Mutations in a minibinder against a SUKH-4 immunity protein

The target was a SUKH-4 immunity protein from an unclassified Streptomyces, or possibly one domain of it.

Target sequence: MKNFELQAEFDEIIELPLRALPRSDFGASYPPLDLASWGLSMEDATALREFGIPVMEPQGGRHGVQLVGDVQKASAPEIRSAAGNAFRLGEYWGRSIGVLQGEGVVVAFPHSDDQTVSCVNSTTRKFVETSWRWCLARRTLKKMDDPDQLYDSLERFYDLACEVDTEVGESSKFNWWPGVVAGW

Starting binder sequence: MKKVNFRKESVKSFDKKFERIIYLLKNGKTEEDKQELKDLLEEVLSSPVFHAYYLEQMAEKEKKER

Every structure, and every gain, loss or lack of change described here, was estimated by computation rather than measured.

The first variant carried K63->F in helix 3 of the binder, where the lysine had no lasting contact with the target. Predicted affinity fell sharply, and the starting design remained the template. No reliable binding pose emerged. An exposed aromatic ring can be costly on a helix, but the contacts did not explain so large an effect.

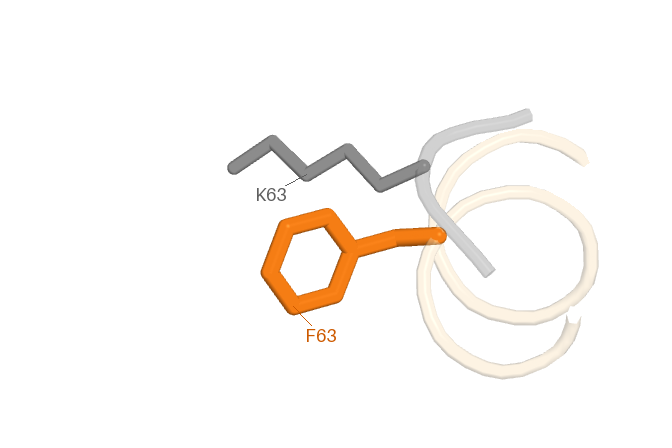
K63->F overlaid on the template's pose, in a color scheme of gray for old side chains, orange for new ones and blue for target residues, none of which is near enough to appear here. Dashes in these pictures mark polar contacts in a single prediction; the description keeps to bonds found in a majority of the models.

The second variant combined F6->Y, R20->M and Q35->E. In helix 1, F6 lay against the target's L154, E155, Y158 and V181, and R20 hydrogen-bonded to its S112; Q35, in helix 2, had no regular partner. The calculation disfavored the combination and could not place it with confidence. A hydroxyl in a largely nonpolar site or the loss of the arginine's bond might have been responsible.

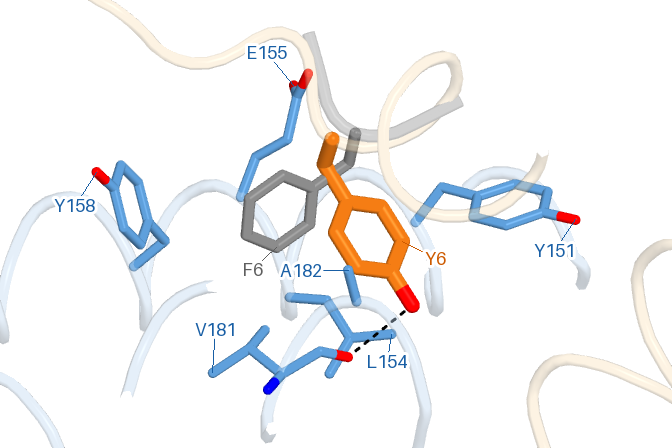
F6->Y beside target residues L154, E155, Y158 and V181.

S10->A and S13->I altered helix 1, where S10 hydrogen-bonded to the backbone of target A182 and S13 grazed G179, A182 and G183. This variant was predicted to bind better and became the template. A10 only brushed the target's Y151 and A182, but I13 rested on A182 and G183, and binder L55 reached target P147. Binder K17, E36 and E42 lost earlier contacts. Nonpolar cover over the small target residues, together with alanine's preference for helices, may have outweighed these losses.

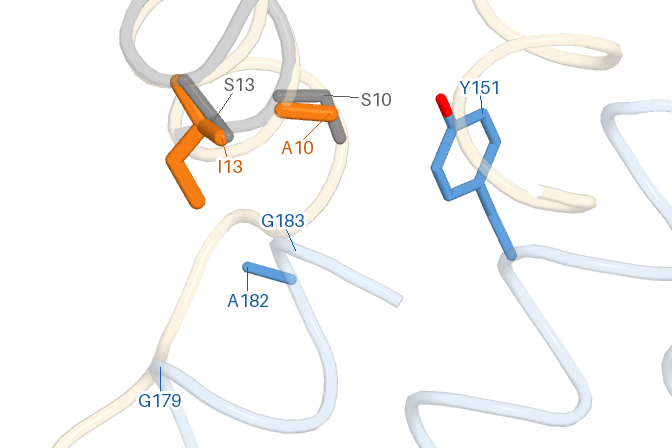
S13->I and S10->A near target Y151, G179, A182 and G183, with the old binder overlaid on the new pose.

Next came F6->I, E42->D and S46->G. F6 now touched the target's E155, Y158, P178, V181 and A182. In helix 2, E42 lay against target G61, and S46 hydrogen-bonded to Q59 and G60. Predicted affinity rose markedly, and all three mutations entered the template. I6 kept the ring's partners, while D42 and G46 made only glancing contacts. Binder K3 settled onto target Y158 and C162, and E9 onto A182. The smaller side chains may have let the binder seat better, although no single mutation could be credited.

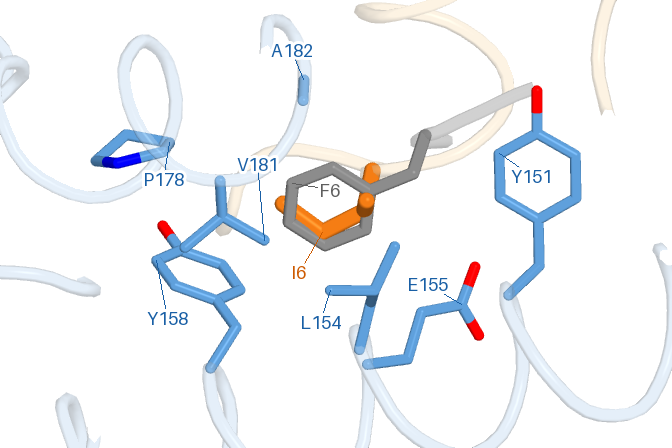
F6->I among target residues E155, Y158, P178, V181 and A182.

R7->L and F14->M both fell in helix 1. R7 formed a salt bridge with target D148 and lay against Y151, while F14 covered G183. The variant ranked far worse than the template, and its position on the target was uncertain. Leucine cannot pair with a carboxylate, so losing the charge was a plausible cause, though the loss of the ring at 14 may also have mattered.

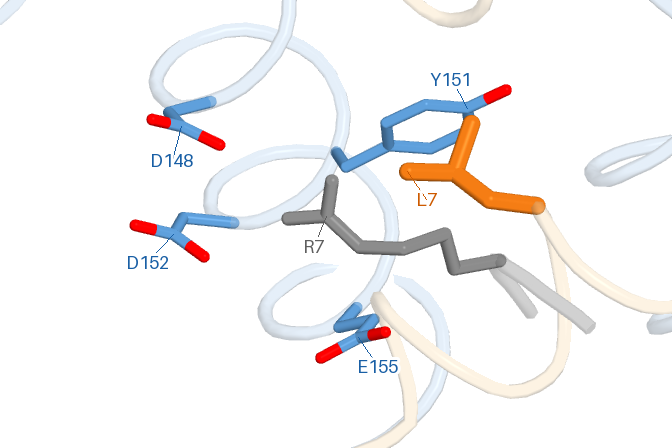
R7->L overlaid on the template's pose, with target D148, Y151, D152 and E155.

Another variant paired A10->M with V44->Q. A10 by now sat against the target's Y151 and A182, whereas V44, in helix 2, made no consistent contact. The pair was computed to be strongly unfavorable. M10 reached target L154 as well, but binder R7 left D148 for D152 and E155, and V49 and L55 lost their hold on Y151 and P147, respectively. The long methionine may have pushed the binder out of position. Q44 had no target partner but could have disturbed the binder's own packing.

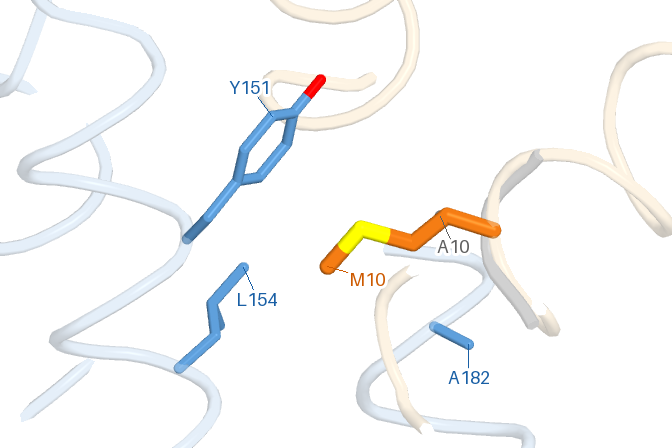
A10->M with target residues Y151, L154 and A182.

R7->K, E9->Q and E43->Y were then tried together. R7 paired with target D148 and touched Y151, E9 leaned on A182, and E43, in helix 2, lay against W93. This variant was predicted to bind worse. Q9 kept its contact, and Y43 added packing and a backbone hydrogen bond at target G183, but K7 retained only Y151. The missing salt bridge seemed the likeliest cost.

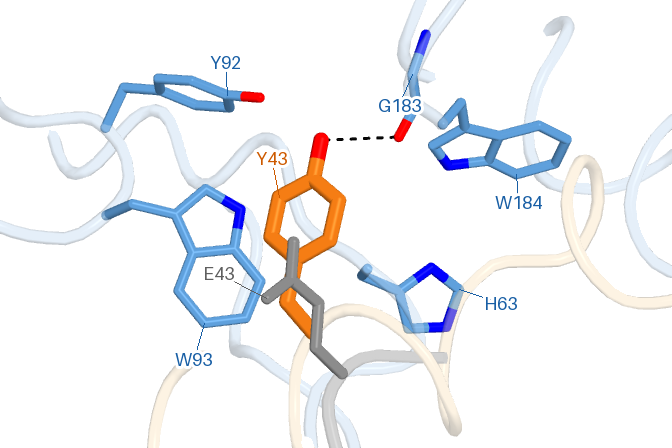
E43->Y near target H63, Y92, W93, G183 and W184.

V4->A and A52->G each shortened a side chain. V4, in the binder's opening loop, touched target Y158 and P178, and A52, in helix 3, touched P147 and Y151. Predicted affinity fell steeply. A4 kept both partners and gained a backbone hydrogen bond to Y158, but G52 only skimmed the target's P147 and L150. Binder L55 lost P147, and R7 again traded D148 for D152 and E155. Reduced packing and glycine's tendency to loosen helices could both have contributed.

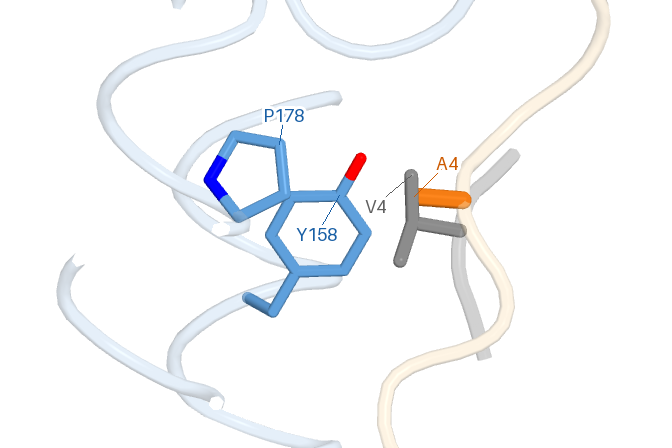
V4->A beside target Y158 and P178.

The following variant carried I13->F, D39->E and E43->R. I13 covered target A182 and G183, while in helix 2 D39 formed a salt bridge with R62 and E43 touched W93. It ranked about level with the template, which was retained. F13 touched only G183, E39 had no lasting partner, and R43 still lay on W93. Unless the effects cancelled, the R62 bridge was dispensable and position 43 tolerated either charge, perhaps because both side chains offer methylene groups to the tryptophan.

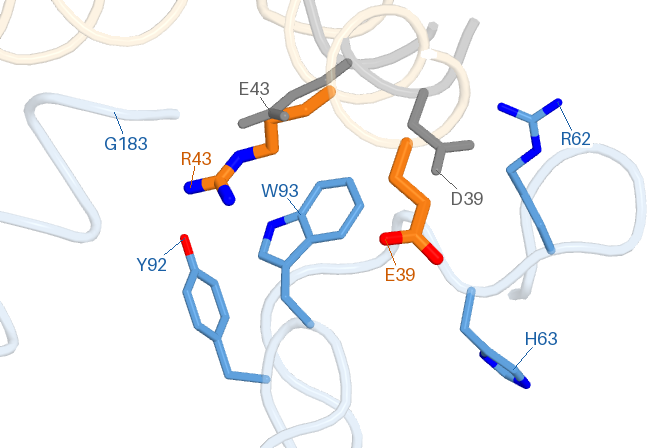
E43->R and D39->E with target R62, H63, Y92, W93 and G183.

D39->E appeared again, with E9->S and E56->P. D39 paired with target R62, and E9 touched A182. E56, in helix 3, rested on the target's P147 and Y151, close to the like charge of D148. The calculation strongly disfavored this variant and gave no dependable pose. Since E39 had been tolerated in other company, suspicion fell mainly on proline, which lacks the backbone NH that a helix needs, although S9 could not be excluded.

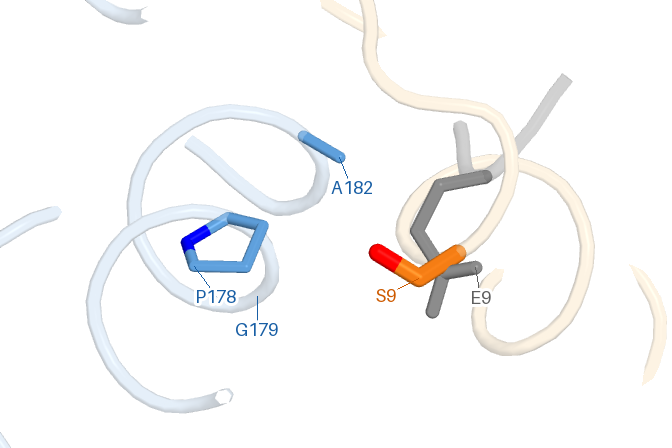
E9->S overlaid on the template's pose, near target P178, G179 and A182.

R7->K was then made alone, at the residue that bridged to target D148 and lay against Y151. The variant ranked worse. K7 still touched Y151 but formed no salt bridge, and binder A10 and E56 lost contact with Y151 and P147, respectively. Positive charge alone was apparently insufficient. Arginine's longer reach and forked guanidinium group probably let it engage the aspartate while lying along the tyrosine.

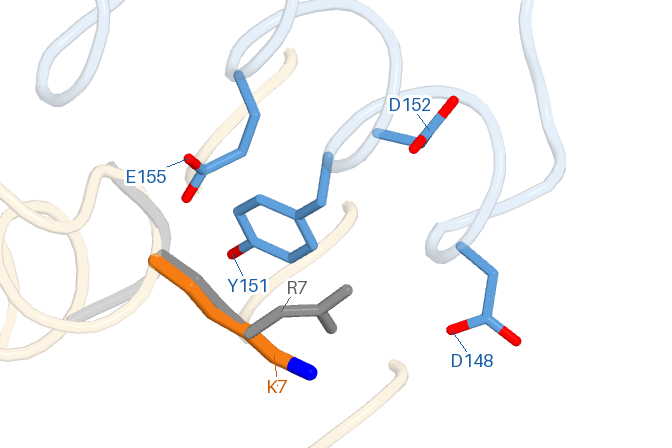
R7->K with target D148, Y151, D152 and E155.

E43->Y was also made alone, replacing the glutamate that touched target W93. Predicted affinity rose, and the variant became the template. Y43 kept the W93 contact and added a hydrogen bond to the backbone of target G183. Tyrosine probably suited the site by supplying both a ring and a hydroxyl. In the earlier triple variant, this benefit had likely been masked by R7->K.

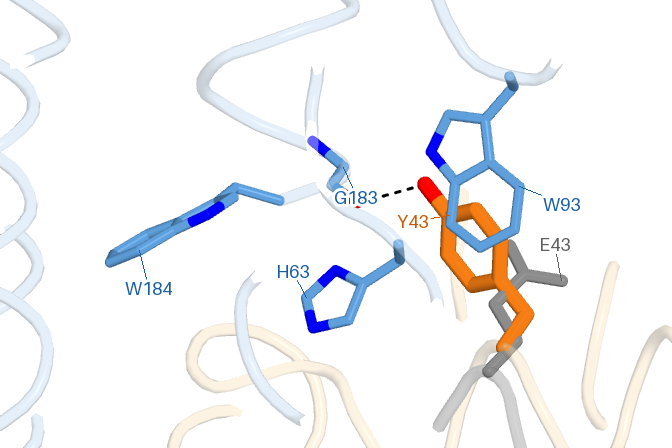
E43->Y beside target H63, W93, G183 and W184.

F14->V and E56->R replaced the ring over target G183 and the glutamate that rested on P147 and Y151 near D148. The result was computed to be highly unfavorable. R56 formed a salt bridge with D148 but no longer lay against P147 or Y151, and V14 lost contact with the target. Binder R7 picked up D152 and E155, while A10 lost Y151. The new ion pairs seemingly could not repay the lost packing.

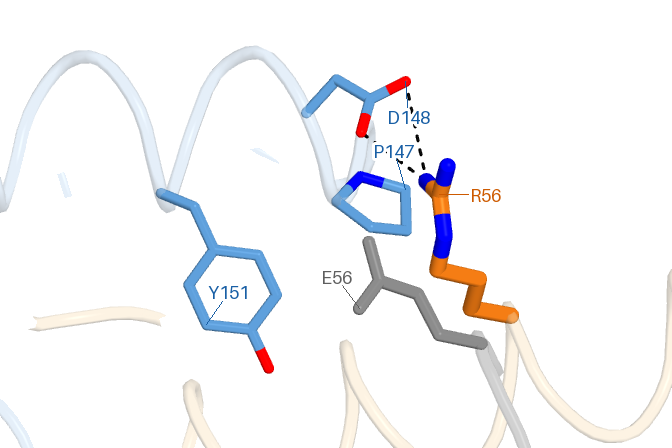
E56->R with target P147, D148 and Y151.

K2->Q changed a residue of the opening loop that only brushed target G169. Predicted affinity was essentially unchanged, and the template was kept. Q2 made the same faint contact, suggesting that this peripheral charge contributed little.

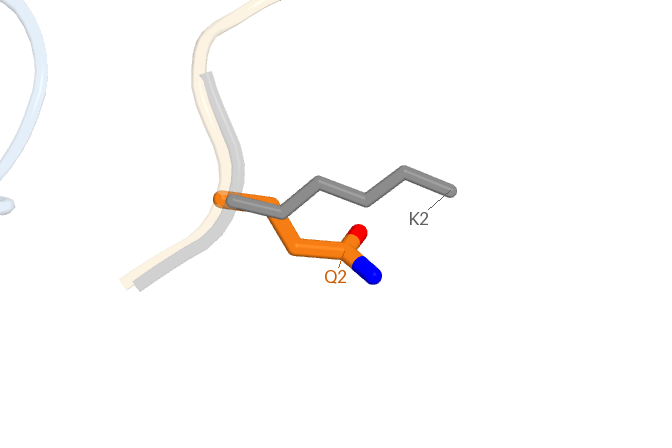
K2->Q, with no target residue near enough to be drawn.

H51->R and E56->D both lay in helix 3. H51 had no steady partner, and E56 touched the target's P147 and Y151 beside D148. The calculation was indifferent to the pair, so neither was carried forward. R51 gained a salt bridge and a backbone hydrogen bond with target D145, whereas the shorter D56 lost its packing and stayed near the like charge of D148. A gain at one position may have offset a loss at the other.

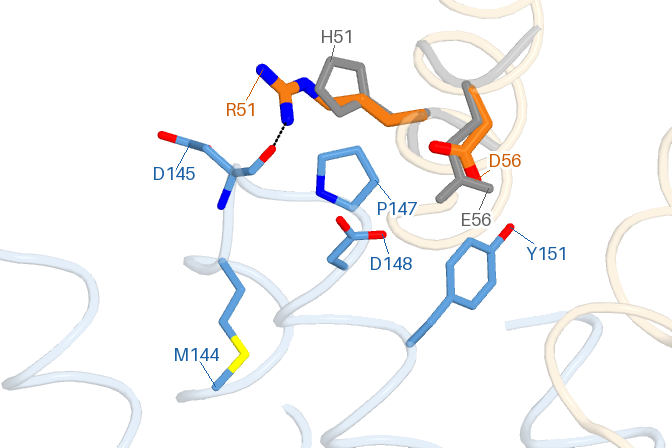
E56->D and H51->R near target D145, P147, D148 and Y151.

K3->R, E9->L and K17->R were introduced together. K3, in the opening loop, lay on target Y158 and C162 and paired with D159. In helix 1, E9 touched A182, and K17 had no regular contact. The variant was predicted to bind worse. R3 kept D159 and C162 but lost Y158, while L9 added P178, and R17 touched G183 and hydrogen-bonded to its backbone. Losing Y158 may have mattered, but the contacts, mostly gains, offered no clear explanation.

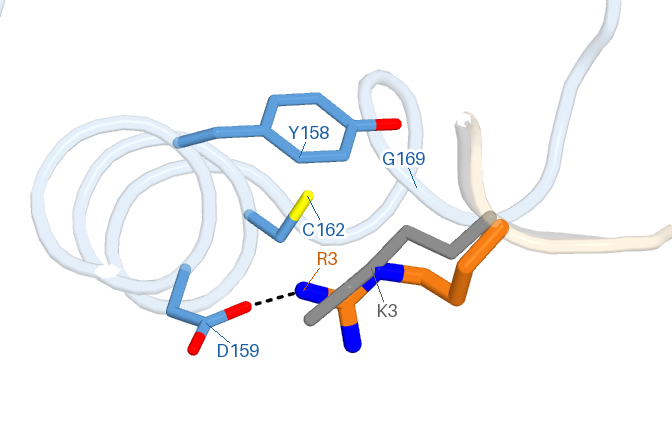
K3->R with target Y158, D159, C162 and G169.

The best design overall carried F6->I, S10->A, S13->I, E42->D, E43->Y and S46->G. It ranked far better than the starting design, with a confidently predicted interface.

Final binder sequence: MKKVNIRKEAVKIFDKKFERIIYLLKNGKTEEDKQELKDLLDYVLGSPVFHAYYLEQMAEKEKKER

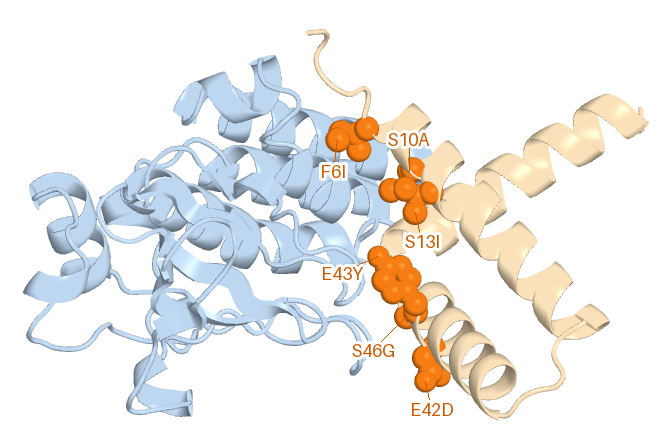
The whole final complex, with the target pale blue, the binder pale orange and side chains that differ from the start as orange spheres.

The predictions favored a binder that fitted closely against the target's helical surface from P147 to C162 and its segment from P178 to W184. On the binder, V4 and I6 supplied branched nonpolar groups around target Y158 and P178, a small A10 sat at Y151 and A182, and I13 and F14 covered G183. Binder P48, V49, A52, L55 and E56 continued the packing across target W184, Y151 and P147. The clearest preferences, each isolated by a single mutation, were arginine at 7 for target D148 and tyrosine at 43 for W93 and the G183 backbone. Binder K3 paired with target D159, and S47 bonded to the backbone of W184.

The calculations argued against lysine at 7 and phenylalanine at 63. Less certainly, because other mutations accompanied them, they disfavored a long side chain at 10, smaller ones at 4 and 14, and glycine at 52 or proline at 56. Extra salt bridges brought no predicted advantage in variants that also gave up packing around the target's P147 and Y151.